Scientist: The target is a FeoA domain-containing protein from Proteinivoraceae, and the binder is a nanobody.

The target sequence is: MFLSDCKRGDKVEIVDITDNWGRTVVIPFGIVKGSKVICQAVIPNGPVVIKKGQGTIALGYPLASKILVKRRWG

The starting nanobody is: QVKLEESGGGSVQTGGSLRLTCAASGRGFIITGMGWFRQAPGKEREFVSGINFLLNITGYADSVKGRFTISRDNAKNTVDLQMNSLKPEDTAIYYCAAVAARYSGGILYISMYWGQGTQVTVSS

Co-folded model of the target and the binder:
Amino acid sequence: MFLSDCKRGDKVEIVDITDNWGRTVVIPFGIVKGSKVICQAVIPNGPVVIKKGQGTIALGYPLASKILVKRRWG
Amino acid sequence: QVKLEESGGGSVQTGGSLRLTCAASGRGFIITGMGWFRQAPGKEREFVSGINFLLNITGYADSVKGRFTISRDNAKNTVDLQMNSLKPEDTAIYYCAAVAARYSGGILYISMYWGQGTQVTVSS
Repeated sequence: MFLSDCKRGDKVEIVDITDNWGRTVVIPFGIVKGSKVICQAVIPNGPVVIKKGQGTIALGYPLASKILVKRRWG
Repeated sequence: QVKLEESGGGSVQTGGSLRLTCAASGRGFIITGMGWFRQAPGKEREFVSGINFLLNITGYADSVKGRFTISRDNAKNTVDLQMNSLKPEDTAIYYCAAVAARYSGGILYISMYWGQGTQVTVSS
């Protein structure tokens, strides 16, 4: 599923970023394959707010819709 | 909020050159990267070239390596794409793209923005 498909409270792991440019530009913010994040808010067709470590990041829909994730139980 | 303006498109013959320019602006935003995508009729938009401003990393699609050069003005949010040895298959609408970040209210907002596109046509 894409990060844009998450629901509040979902624990997810980034599987792939399907846009090469998008992958490159989010790396400095720690958004890479294997990153574990919690979806804190999802605005329909809008930003996805995630928590990664102690940081809170809002990803606009153009980026969030290109990030593949899998649900985590841990 | 983030505006992109492309220029420099046009028509050339095979083997010719064109230089595209893009300027990004956005109040309260920091532009963290800029690049170029292209879309030919009936095809999906594809990555051409880009610069990550934070890591100072430059990338090219395999189909343009050695022929296209992307550069930025260190003092400005502008990038240029020098396109040499142009081929008919380079014909497309070329779109400038930017990644911009804004920190507000304890939240780091990051998104990607697109220009309106500029036509490049390479004739035989």

Where do they meet?

Colleague: At a largely nonpolar site, which includes target residues from Trp21 to Phe29, a strand from Thr56 to Leu59, and the loop and helix just beyond. The binder's CDR3 pairs with that strand, while CDR2 and the framework meet the first stretch. Numbering is sequential along each chain, without an antibody scheme. All structures here are models, and the effects on binding are predicted from them rather than measured.

Scientist: What does N52Y do in the binder's CDR2?

Colleague: It ranks about level, so the starting design stays. Asn52 hydrogen-bonds to the backbone of target Thr24, whereas tyrosine rests against target Val25 and Pro28. Binder Leu54 loses target Phe29 and binder Leu55 loses Pro28, so gains and losses may cancel.

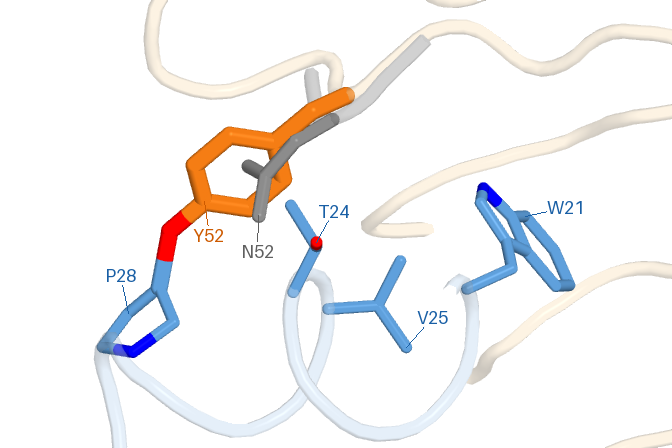
N52Y, with the old side chain gray, the new one orange, and target Trp21, Thr24, Val25 and Pro28 blue. In every panel, a dashed line is a polar contact in that particular model; the text counts only contacts that most of the models share.

Scientist: And Y109I, in CDR3?

Colleague: That swap is computed to be unfavorable. Tyr109 lies against target Pro47, Ala58 and Gly60. Isoleucine may cover that surface less well, but the variant cannot be placed reliably, so its contacts are unknown.

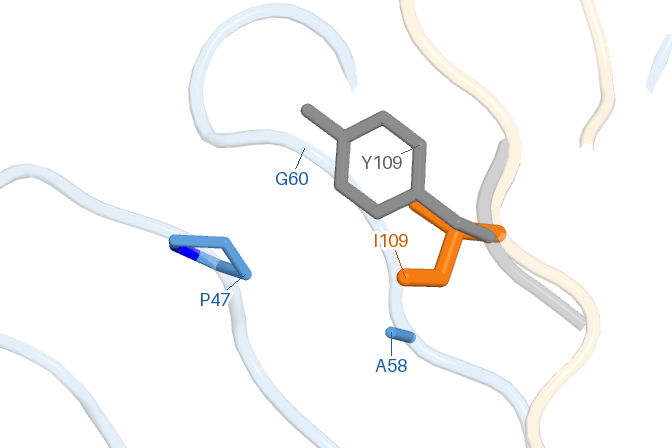
Y109I laid onto the earlier design's pose, with target Pro47, Ala58 and Gly60.

Scientist: What about S111Y, further along the loop?

Colleague: It is neutral by the score and is not kept. Ser111 only grazes target Gly60, Pro62 and Leu63. Tyrosine settles against Gly60, apparently too small a gain to matter.

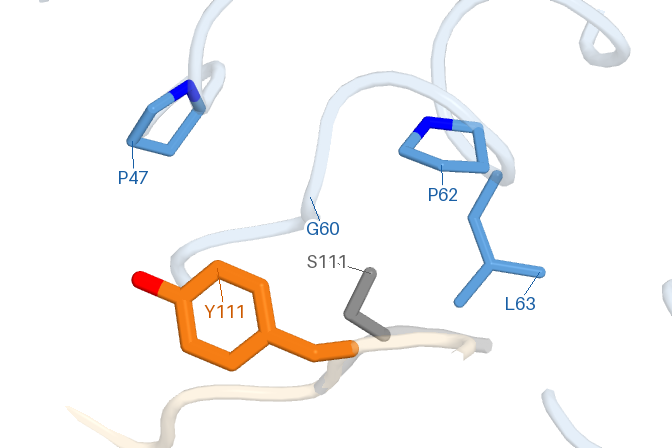
S111Y beside target Pro47, Gly60, Pro62 and Leu63.

Scientist: How does the neighboring swap I110E fare?

Colleague: It ranks lower. Ile110 nestles among target Phe29, Ile57, Leu59 and Leu63, with backbone hydrogen bonds to Ala58 and Gly60. The glutamate variant has no trustworthy pose, but burying a charge among those hydrophobic side chains would probably be costly.

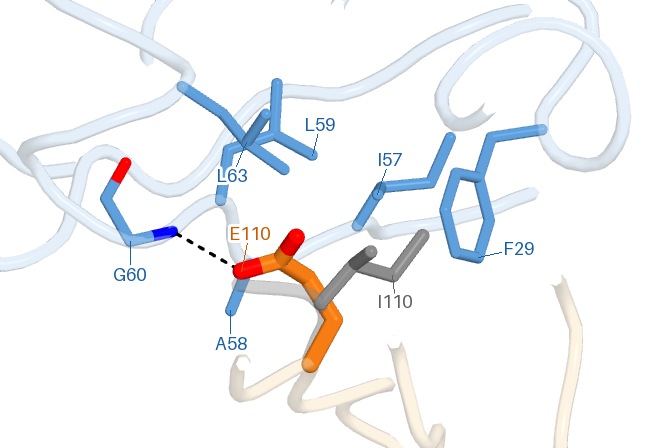
I110E with target Phe29, Ile57, Leu59 and Leu63.

Scientist: What happens with G33R, in CDR1?

Colleague: The ranking is essentially unchanged, so glycine stays. Gly33 hardly reaches target Trp21. Arginine contacts target Trp21, Thr24 and Val25 and hydrogen-bonds to Thr24, including its backbone. However, binder Asn52 loses its bond to that backbone, and binder Leu54 leaves target Pro28 and Phe29. The new contacts seem merely to replace old ones.

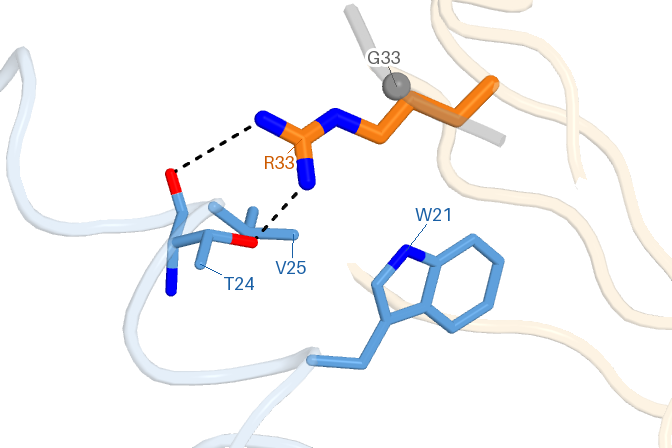
G33R near target Trp21, Thr24 and Val25.

Scientist: And shortening a CDR2 side chain with L54V?

Colleague: It is computed to be neutral and is set aside. Leu54 touches target Pro28 and Phe29, while valine reaches only Pro28, suggesting that this Phe29 contact contributes little.

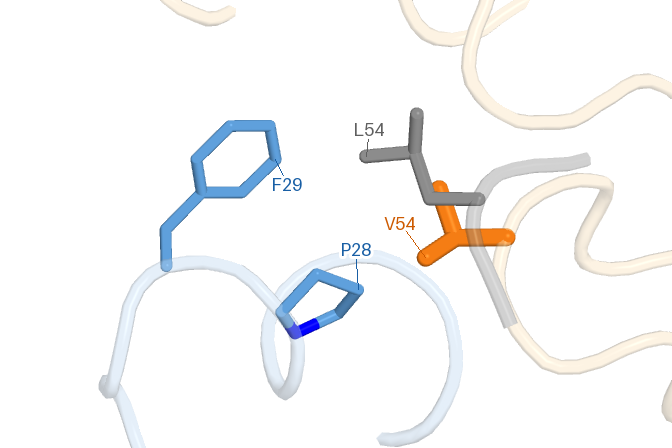
L54V beside target Pro28 and Phe29.

Scientist: What does I107V do in CDR3?

Colleague: It ranks about the same, leaving the starting design in place. Ile107 meets target Thr56 and Ala58. Valine, also beta-branched and suited to strand pairing, keeps only Thr56, which appears sufficient.

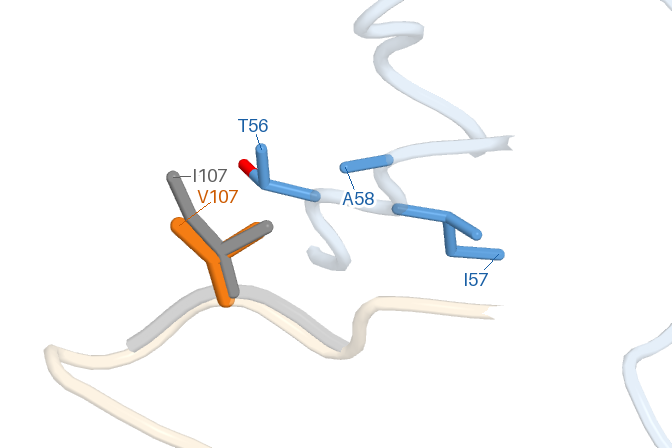
I107V along target Thr56, Ile57 and Ala58.

Scientist: How about V99T, near the start of CDR3?

Colleague: This step is computed to be favorable and gives the best design so far. Threonine replaces a methyl group with a hydroxyl in a similar shape. Both residues sit against target Trp21 and Val25, so the contacts don't explain the gain.

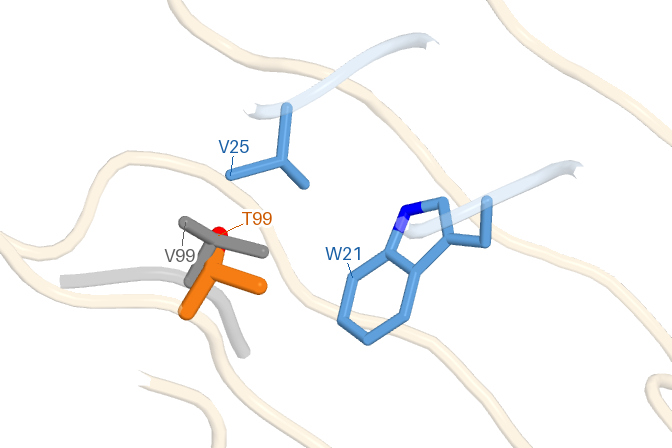
V99T with target Trp21 and Val25.

Scientist: With Thr99 carried forward, what does G33A do?

Colleague: It ranks higher, making V99T+G33A the best design so far. Alanine's methyl group rests on target Trp21, which glycine only brushes, and plausibly fills a small gap. The gain comes even though binder Ala97 and Thr99 lose contact with that tryptophan.

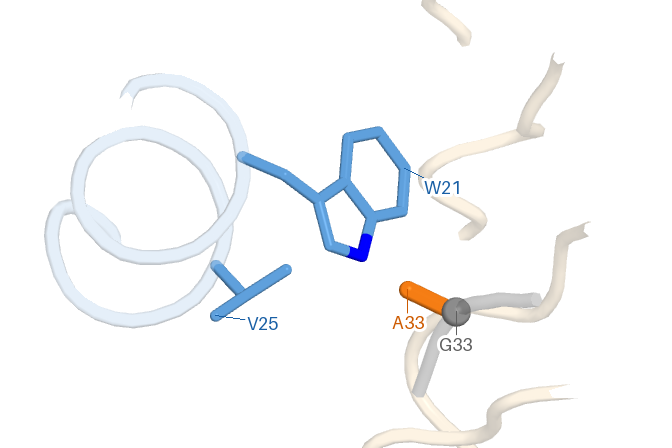
G33A next to target Trp21 and Val25.

Scientist: What if L108Y is added in CDR3?

Colleague: The result is far inferior by the score. Like leucine, tyrosine touches target Phe29 and makes backbone hydrogen bonds with Thr56 and Ala58. Binder Thr99 gains a hydrogen bond to target Trp21, binder Ile107 reaches target Ile57, and binder Tyr109 loses target Pro47. These shifts don't account for so large a drop, though the bigger ring may fit poorly.

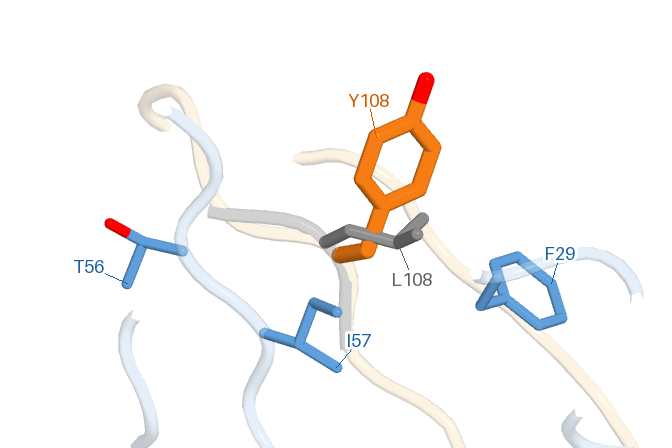
L108Y with target Phe29, Thr56 and Ile57.

Scientist: And T32E, in CDR1?

Colleague: That is computed to be unfavorable. Glutamate lies against target Phe29, which Thr32 scarcely reaches. Again binder Thr99 gains a hydrogen bond to target Trp21, and binder Tyr109 loses target Pro47. A carboxylate beside a nonpolar ring may give up water without compensation.

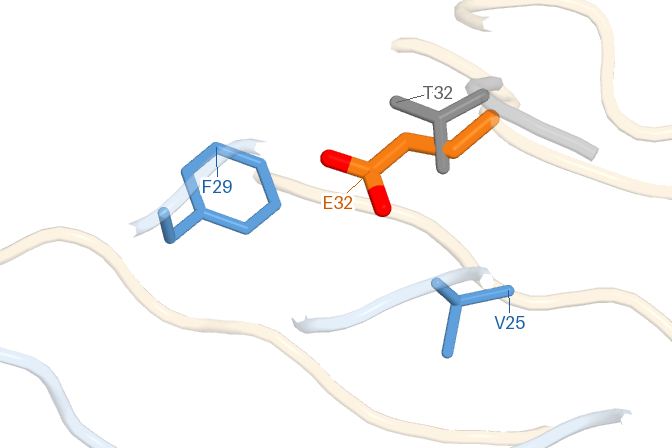
T32E near target Val25 and Phe29.

Scientist: Back in CDR2, how does N52I compare?

Colleague: It roughly ties with the best design so far and is not adopted. Asn52 now simply rests against target Thr24, and isoleucine adds Trp21 and Val25. Binder Thr32 also gains target Phe29, and binder Ala33 gains Val25. Why the extra contact brings no benefit is unclear.

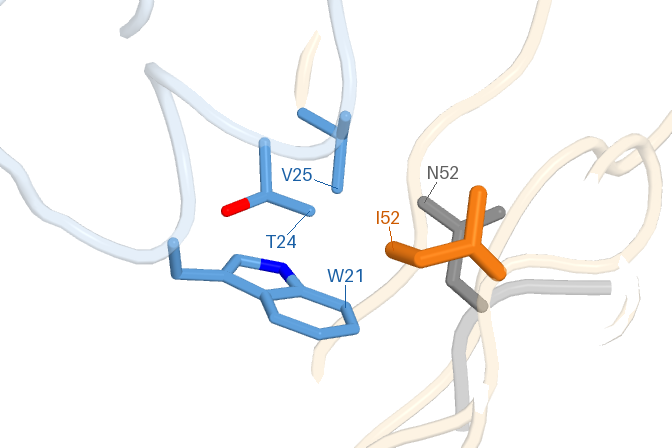
N52I facing target Trp21, Thr24 and Val25.

Scientist: What about N52Y on top of V99T+G33A?

Colleague: It is superior by the score and is carried forward. Where asparagine meets only target Thr24, tyrosine spans Trp21, Thr24 and Val25. Binder Met112 gains target Pro62, while binder Tyr109 and Ile110 lose target Pro47 and Leu63, respectively. Unlike in the first step, the ring reaches Trp21 and the CDR2 leucines keep their contacts, so the intervening swaps may let it sit differently.

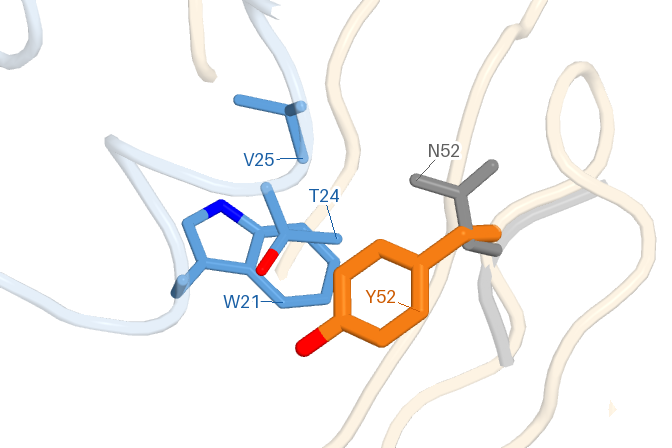
N52Y with target Trp21, Thr24 and Val25.

Scientist: From there, what does T32L do?

Colleague: The rank hardly moves, so Thr32 remains. Leucine turns a glancing contact with target Phe29 into packing against Val25 and Phe29, while binder Met112 loses target Pro62. This spot seems to tolerate a hydrophobic side chain without rewarding it.

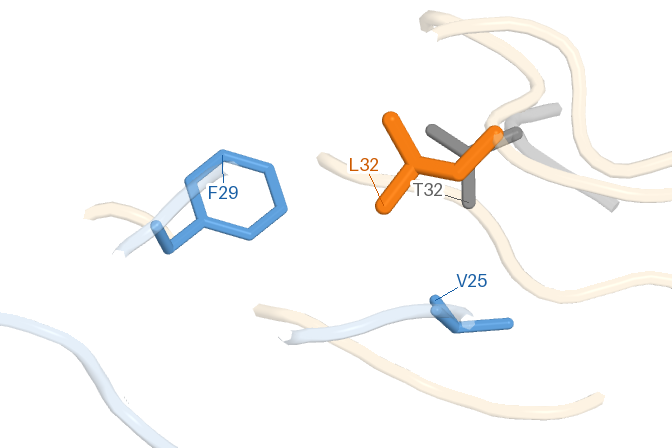
T32L beside target Val25 and Phe29.

Scientist: And Y52R?

Colleague: It is computed to be strongly unfavorable. Arginine keeps target Thr24 but gives up Trp21 and Val25. Binder Leu54 and Leu55 both lose target Pro28, and Leu54 also loses Phe29, although binder Met112 gains target Leu63. The long, charged side chain appears to unsettle CDR2's hydrophobic packing.

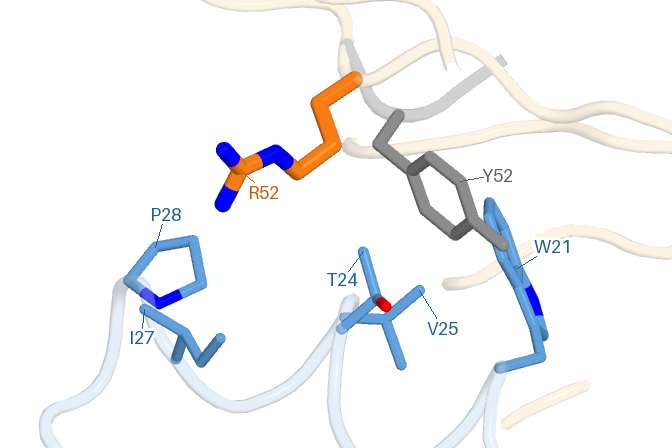
Y52R with target Trp21, Thr24, Val25, Ile27 and Pro28.

Scientist: How does L108F fare in CDR3?

Colleague: It ranks lower. Phenylalanine keeps the backbone bonds to target Thr56 and Ala58 but loses leucine's contact with Phe29. Binder Thr99, Tyr109 and Ile110 regain target Trp21, Pro47 and Leu63, respectively, without making up the difference. Since tyrosine also ranks lower, leucine's smaller, branched shape probably fits better than a ring.

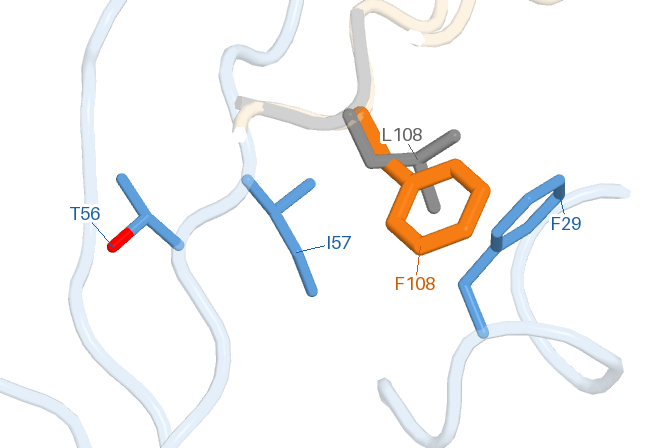
L108F near target Phe29, Thr56 and Ile57.

Scientist: What does T99V do, restoring the original residue?

Colleague: The reversal is computed to be favorable and is kept. Thr99 here touches only target Val25, while valine reaches Trp21 too. Threonine ranks higher in the starting design, so the preference seems to depend on the neighbors: with binder Ala33 and Tyr52 around Trp21, a fully nonpolar side chain may fit better.

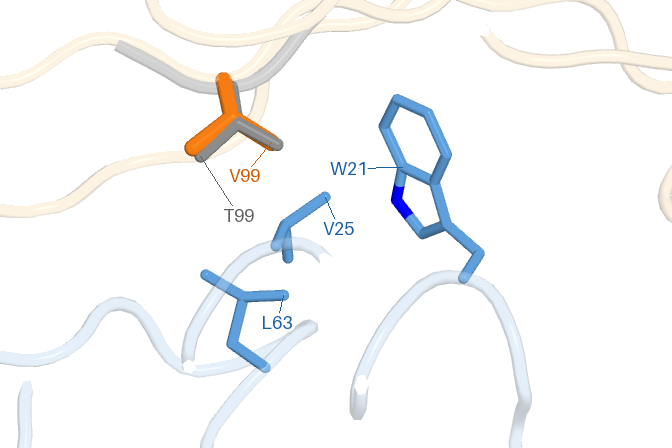
T99V with target Trp21, Val25 and Leu63.

Scientist: Which design is best overall?

Colleague: The one carrying G33A+N52Y, which ranks far higher than the start and has a confidently predicted interface.

Its sequence is: QVKLEESGGGSVQTGGSLRLTCAASGRGFIITAMGWFRQAPGKEREFVSGIYFLLNITGYADSVKGRFTISRDNAKNTVDLQMNSLKPEDTAIYYCAAVAARYSGGILYISMYWGQGTQVTVSS

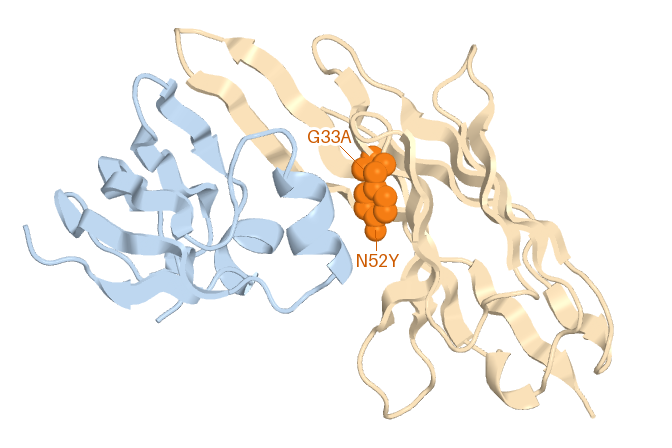
The final complex, with the target pale blue, the binder pale orange, and the G33A+N52Y side chains as orange spheres.

Scientist: So what does this target want from a binder?

Colleague: The predictions favor a hydrophobic enclosure for target Trp21, built from the binder's framework Phe37 and Phe47 together with Ala33, Tyr52, Val99 and Met112. A small side chain at 33, an aromatic at 52 and valine at 99 are favored as a set, since the preferences at 52 and 99 shift with their surroundings. Nearby, binder Leu54 and Leu55 cover the patch from target Ile27 to Phe29.

They also favor CDR3 backbone pairing with target Thr56, Ala58 and Gly60, with leucine at binder position 108, tyrosine at 109 and isoleucine at 110. Positions 54, 107 and 111 tolerate the swaps tried. The predictions argue against aromatic rings at 108, isoleucine at 109, glutamate at 32 or 110, and arginine at 52.